# Side-chain replacements in a minibinder for a pentapeptide repeat protein

The target is a pentapeptide repeat-containing protein from Cyanophyceae.

Target sequence: MFAKSSSQTRHLDLKGADLICASLSGANLSNANFKGADLSGANLNAANLSAAELTNTSLMETRLTQANLNNASLCNANLRFADLRNANLSHADLSKAHLCHTNLKGANLQNANLTGAFLRGANLEGVDLSTVCLCKTVMPDGQIENRDCTEIETL

Starting binder: DYTFDEGLDVSGMSAEQLNALFRELFREIMRAHKNAKTKEEVKNADEQLLKLIKKFNEELAKLD

Predicted complex (target, then binder):
């Protein structure tokens, strides 16, 4: 029996948790498992969510200003109407995330993955997109950006 | 009002046991949060949740 599973359980397990409207400002939630959790309306301003597993979470209308989401997995997360002003999303996986009407003003998205993400109506003021992966990405104006698609999409 | 005992003795627990207890206590706090009728009750539930998170982060870190 390999011990790999013990390292996987050393982080808070909030899988499927109901955290609707919880106040978690400034909380240390690094590496926590939120897969399938509902954080709708929660206050996570300035929280440390670095390397958190947020796949398939609801973060609708969540306050995340200045939150640290460095290296977080946000694949397929619902971030509609979330407030991510000045958040650190560097190296985050936002593939297929629902970011419509999300406020990302001043956020750090360096090396983030937005493949298949939906940003219609999102605010990207002050965001540097030069290192972001944009493939099949619905941009704030509703147009699809394929800047970084691989050749496999052409077959 | 729900009150989380920050001095709860969890010595000897594995990471899996700690997380099972964490989830049990988390559910009790979130139940209090959902049943809250006043701003004071909501604030208390939120404070207990932060205390629970802090305690269990510390205990899980000891297992490194």
């Amino acid at each position: 029996m390999f011990a790999k599973s013990s390292s996987q359980t050393r982080h808070l397990d909030l899988k499927g948790a109901d955290l609707i409207c919880a106040s978690l400002s400034g909380a240390n939630l690094s590496n926590a498992n939120f897969k399938g959790a509902d954080l709708s309306g929660a206050n996570l301003n300035a929280a440390n969510l670095s390397a958190a597993e947020l796949t398939n979470t609801s973060l609708m209308e969540t306050r995340l200003t200045q939150a640290n989401l460095n290296n977080a997995s946000l694949c397929n997360a619902n971030l509609r109407f979330a407030d991510l002003r000045n958040a650190n999303l560097s190296h985050a996986d936002l593939s297929k995330a629902h970011l419509c009407h999300t406020n990302l003003k001043g956020a750090n998205l360096q090396n983030a993955n937005l493949t298949g993400a939906f940003l219609r109506g999102a605010n990207l003021e002050g965001v540097d997109l030069s290192t972001v992966c944009l493939c099949k990405t619905v941009m704030p104006d509703g147009q699809i950006e394929n800047r970084d698609c691989t050749e496999i999409e052409t077959l | 009002d729900y009150t989380f005992d920050e001095g709860l003795d969890v010595s000897g627990m594995s990471a899996e046991q700690l997380n099972a207890l964490f989830r049990e206590l988390f559910r009790e706090i979130m139940r209090a949060h959902k049943n809250a009728k006043t701003k004071e009750e909501v604030k208390n539930a939120d404070e207990q949740l932060l205390k629970l998170i802090k305690k269990f982060n510390e205990e899980l870190a000891k297992l490194d």

All structures and binding changes here come from computed models of each variant, not from measurements.

## Design 1: N19H/M30E/D64G

The parent, meaning the best design so far, is the starting binder. Its Asn19 hydrogen-bonds to the target backbone at Thr9, His11 and Asp13, Met30 rests on target Leu19, and Asp64 pairs with target Arg10. With these replacements, predicted binding is much reduced. His19 loses the Asp13 bond, Glu30 sits near the like-charged target Asp18, and Gly64 cannot form a salt bridge. Any of these could contribute.

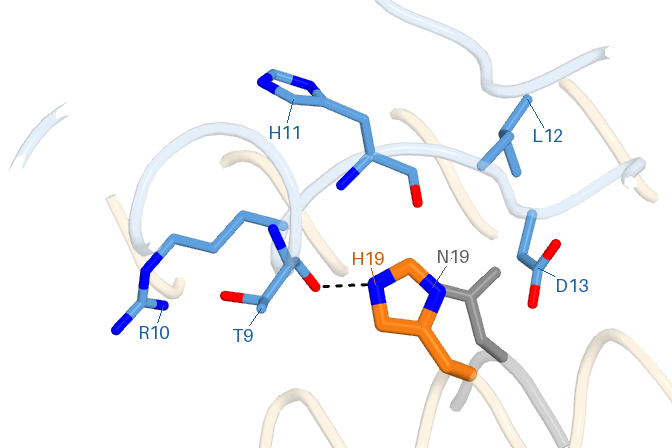
N19H beside target Thr9 to Asp13, with the old side chain gray, the new one orange and target residues blue. Here and below, any dashes link polar atoms that lie close in one sampled model; the text goes by what most predictions agree on, which may be fewer bonds.

## Design 2: E16R/R23K/D64E

Binder Glu16 touches target Thr9, while Arg23 and Asp64 form salt bridges with target Asp13 and Arg10. The variant is predicted to fall far short of the parent. Lys23 still touches Asp13, but both bridges vanish, and Arg16 and Glu64 find no lasting partner. Keeping a charge does not guarantee keeping its pairing.

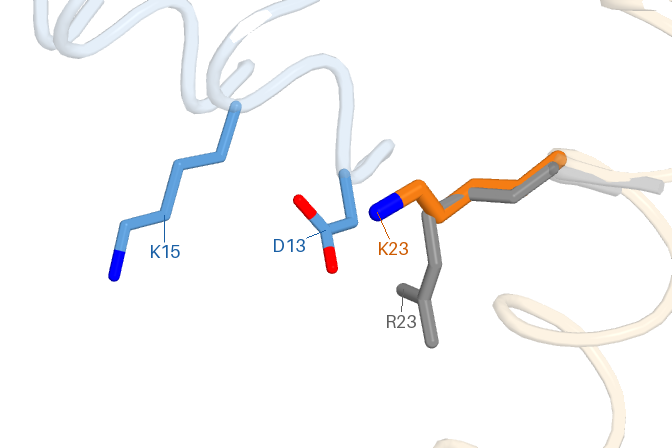
R23K with target Asp13 and Lys15.

## Design 3: F26M/N57Q/L60I

Binder Phe26 covers target Leu14, Ala17 and Leu19. Asn57 meets target Leu12 and the Asn28 backbone, and Leu60 lies along target Arg10 to Leu12. These replacements are expected to make a tighter binder, which becomes the parent. Met26 gives up Leu19 and Ile60 keeps the same partners. The longer Gln57 adds a backbone hydrogen bond at target Ser30, a plausible but unisolated source of the gain.

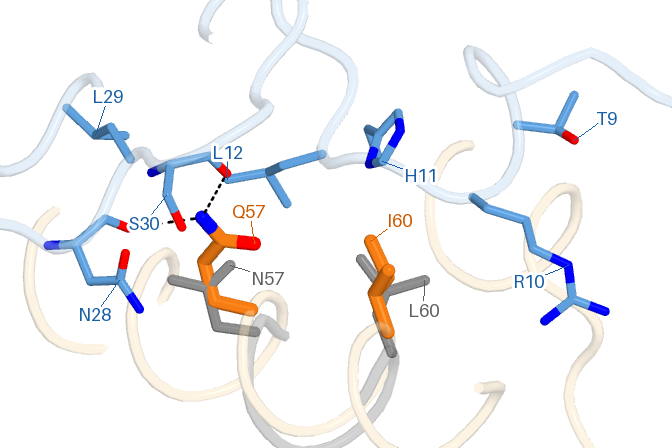
L60I and N57Q near target Arg10 to Leu12 and Asn28 to Ser30.

## Design 4: N19E/L50E/I60M

Binder Asn19 bonds to the target backbone, Leu50 contacts target Leu24 and Ala27, and Ile60 flanks target Arg10 to Leu12. Relative to the parent, this design is predicted to bind far worse. No reliable pose emerges. Glu19 would lack asparagine's hydrogen-bond donor, and Glu50 would press a charge against a nonpolar patch.

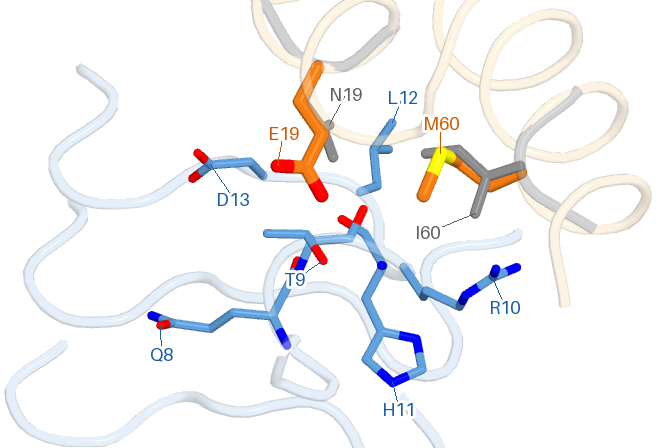
N19E and I60M laid onto the parent's pose, near target Gln8 to Asp13.

## Design 5: R23Y/M30F/L63W

Binder Arg23 engages target Asp13 and the Lys15 backbone, Met30 meets target Leu19, and Leu63 grazes target Arg10. Predicted binding after these replacements is far worse than the parent's. The model cannot place the binder with confidence, so crowding by the aromatic rings is only a guess.

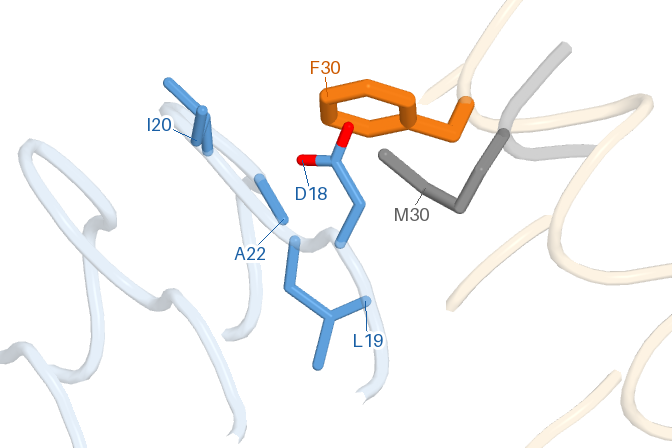
M30F with target Asp18, Leu19, Ile20 and Ala22.

## Design 6: E16R/F22T/L49A/I60M

Binder Glu16 brushes target Thr9, Phe22 spans target Leu12 to Leu14, Leu49 meets target Leu24, and Ile60 borders target Arg10 to Leu12. With this set applied, modelled binding is much weaker. The pose shifts: Thr22 retains only Leu12, Met60 only Arg10, Ala49 hardly reaches Leu24, and Arg16 is unengaged. Shrinking the side chains at 22 and 49 probably leaves the target's leucines poorly covered.

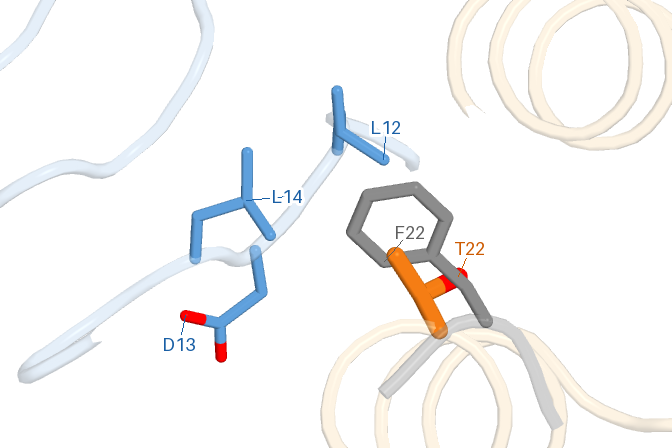
F22T with target Leu12, Asp13 and Leu14.

## Design 7: E16Q/H33K/D64Y

Binder Glu16 skims target Thr9, His33 touches target Cys21, and Asp64 pairs with target Arg10. The binder bearing these replacements is predicted to underperform the parent. Lys33 gains a backbone bond to Cys21, but Gln16 has no stable contact and Tyr64 merely leans on Arg10. That lost salt bridge, and binder Asp46's lost bond to target Ser23, may outweigh the addition.

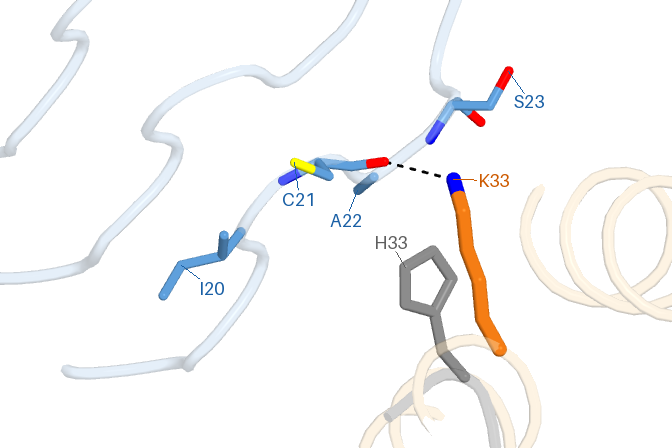
H33K with target Ile20 to Ser23.

## Design 8: N19W/R23Q/L63N

Binder Asn19 and Arg23 both engage target Asp13 and nearby backbone, while Leu63 lies at the fringe of target Arg10. The replacements are expected to make a far looser binder. The model finds no trustworthy arrangement. Tryptophan's bulky ring probably cannot reproduce the bonds of Asn19's compact amide, though the other replacements may contribute.

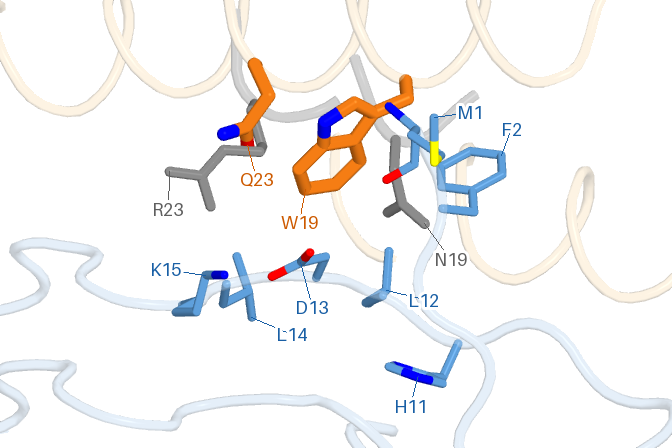
N19W and R23Q near target His11 to Lys15, with Met1 and Phe2.

## Design 9: M26V/H33R/I60L

Binder Met26 contacts target Leu14 and Ala17, His33 touches target Cys21, and Ile60 adjoins target Arg10 to Leu12. This design is predicted to bind better than the parent and replaces it. Val26 keeps only Leu14, and the restored Leu60 holds the same partners. Arg33 both touches Cys21 and bonds to its backbone, while binder Met30 gains target Ala22. A better fit at this end may explain the gain.

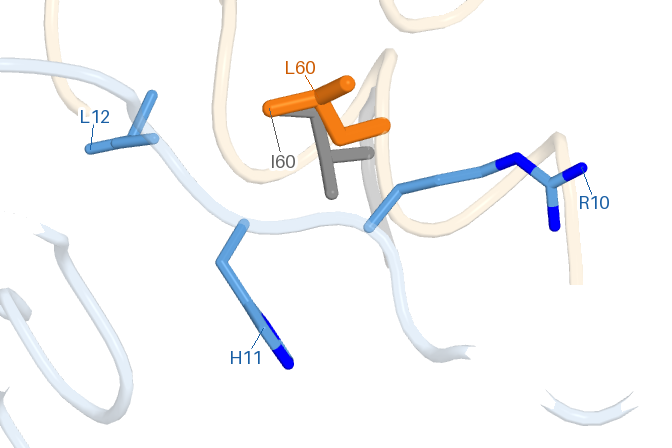
I60L with target Arg10, His11 and Leu12.

## Design 10: E6P/R23M/L25K/R33H

Binder Glu6 and Leu25 have no regular target contact, Arg23 pairs with target Asp13, and Arg33 bonds to target Cys21. Modelled binding afterwards is on par with the parent's, so the parent stays. Pro6 and Lys25 remain unengaged, and His33 preserves the bond. Met23 lies against target Asp13, Leu14 and Ala17, suggesting that packing can stand in for the salt bridge.

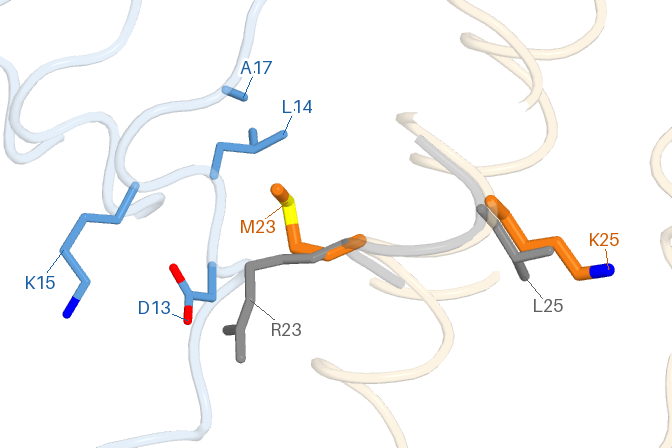
R23M and L25K with target Asp13, Leu14, Lys15 and Ala17.

## Design 11: A15E/F22W/R33H/L50E

Binder Ala15 touches target Arg10, Phe22 covers target Leu12 to Leu14, Arg33 bonds to target Cys21, and Leu50 meets target Leu24 and Ala27. With these applied, computed binding is sharply reduced. Glu15 gains a salt bridge to Arg10 and Trp22 a backbone bond to Asp13, but His33 loses its bond and Glu50 disengages. The new polar contacts seem unable to repay the lost nonpolar one.

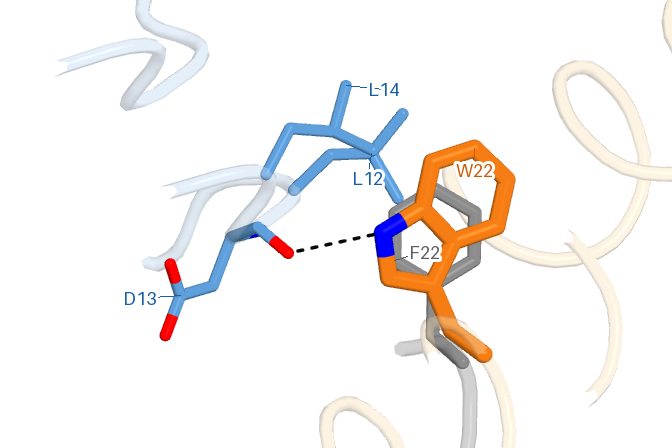
F22W with target Leu12 to Leu14.

## Design 12: R33Y/D46Q/L60A

Binder Arg33 and Asp46 bond to the target backbone at Cys21 and Ser23, and Leu60 covers target Arg10 to Leu12. The variant is expected to trail the parent by a wide margin. Tyr33 keeps its bond, Gln46 loses its own, and binder Asp64 parts from Arg10. Ala60 reaches only Arg10, likely leaving a gap that binder Phe56's new contacts with His11 and Leu12 cannot make up for.

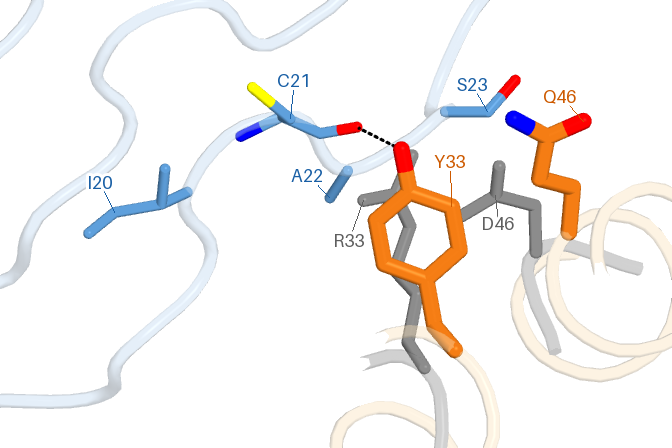
R33Y and D46Q with target Ile20 to Ser23.

## Design 13: S11T/F22L/K34R/Q48S

Binder Phe22 lies across target Leu12 to Leu14, whereas Ser11, Lys34 and Gln48 make no persistent contact. These replacements are predicted to give a tighter binder, which is carried forward. Of the new residues only Leu22 touches the target, at Leu12 and Leu14. Binder Arg23, Val26 and Ile53 gain contacts with target Asp13, Leu19 and Leu12 respectively, although Asp46 and Leu50 lose some. The smaller leucine may let the helices settle closer.

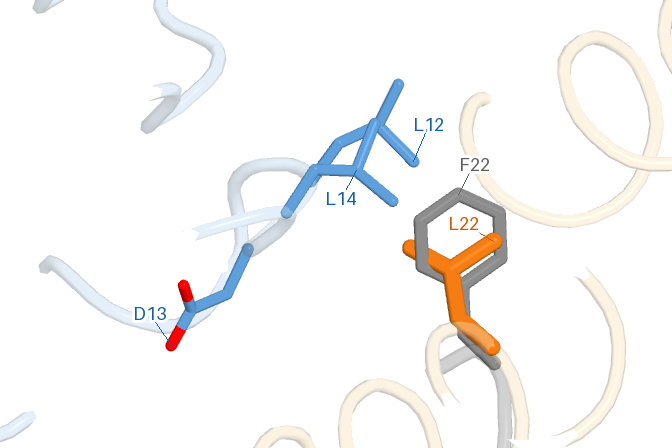
F22L with target Leu12, Asp13 and Leu14.

## Design 14: E16D/R33E/Q57H

Binder Glu16 grazes target Thr9, Arg33 bonds to target Cys21, and Gln57 touches target Leu12 and bonds to Asn28. Relative to the parent, this design is expected to bind worse. Asp16 and Glu33 lack stable partners, and His57 makes only glancing contact. The lost backbone hydrogen bonds are the likely cost, despite a new one from binder Arg34 to target Ile20.

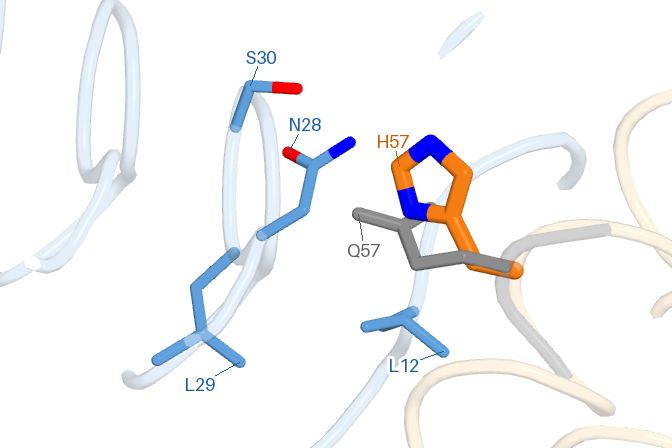
Q57H with target Leu12 and Asn28 to Ser30.

## Design 15: A15K/L49N/L60I

Binder Ala15 touches target Thr9, Leu49 spans target Leu19 and Leu24, and Leu60 flanks target Arg10 to Leu12. Computed binding after these replacements is far below the parent's, with no dependable pose. Ile60 was tolerated earlier, so suspicion falls on polar Asn49 facing leucines and the binder's positive Lys15 near target Arg10.

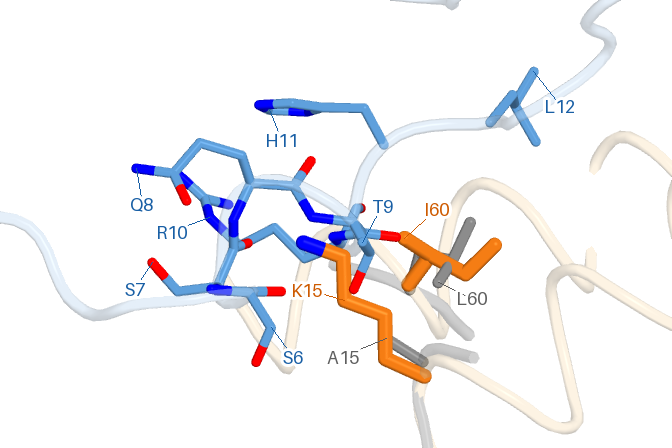
L60I and A15K laid onto the parent's pose, near target Ser6 to Leu12.

## Design 16: M30R/F56M/L60Y/L63K

Binder Met30 rests on target Leu19 and Ala22, and Leu60 on target Arg10 to Leu12. Phe56 and Leu63 just brush target Leu12 and Arg10. With this set applied, predicted binding is reduced. Arg30 keeps its packing and adds backbone bonds to target Asp18 and Ile20. Met56 and Tyr60 keep their partners, while Lys63 disengages and binder Arg23 loses its Asp13 backbone bond. The contacts do not clearly explain the decline.

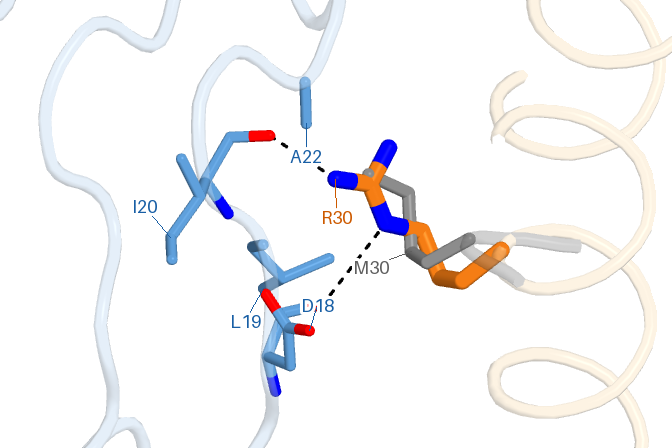
M30R with target Asp18 to Ile20 and Ala22.

## Design 17: E16K/R23H/L50M/Q57N

Binder Glu16 skims target Thr9, Arg23 pairs with target Asp13, Leu50 meets target Leu24, and Gln57 bonds to target Asn28. The variant is predicted to perform like the parent, which stays. Lys16 is unengaged, and His23 trades Asp13 for target Leu14 and the Lys15 backbone. Met50 covers Leu24 and Ala27, and Asn57 keeps the bond. Preserving the nonpolar and amide chemistry at 50 and 57 probably helps.

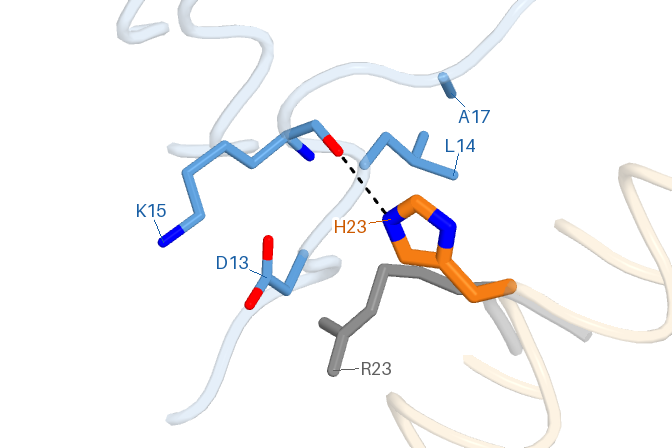
R23H with target Asp13, Leu14, Lys15 and Ala17.

## The best design

Design 13 is the best overall. It carries S11T/F22L/F26V/H33R/K34R/Q48S/N57Q, has a confidently modelled interface, and is predicted to bind far better than the starting binder.

Final sequence: DYTFDEGLDVTGMSAEQLNALLRELVREIMRARRNAKTKEEVKNADESLLKLIKKFQEELAKLD

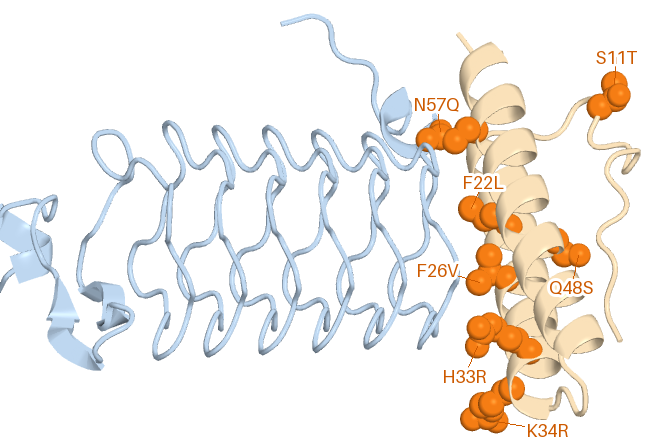
The final complex, with the target pale blue, the binder pale orange and side chains that differ from the start as orange spheres.

## What the predictions favor

Because replacements always came in groups, these preferences are inferences. The target offers leucines at 12, 14, 19, 24 and 29, and the predictions favor covering them with medium-sized nonpolar side chains. On the binder, these are Leu22, Val26 and Met30 in the first helix, and Leu49, leucine or methionine at 50, Ile53, and leucine or isoleucine at 60 in the second.

Around that core, the models favor hydrogen bonds to the target's backbone. Binder Asn19 serves target Thr9, His11 and Asp13, and every design replacing it fares far worse. Glutamine or asparagine at 57 suits target Asn28, and arginine or histidine at 33 suits target Cys21. Position 23 accepts arginine, methionine or histidine, so its salt bridge appears optional.

The predictions argue against alanine at binder positions 49 or 60, polar or charged residues at 22, 49 or 50, and charge at 15. Extra polar contacts are not expected to rescue a design that gives up its nonpolar packing.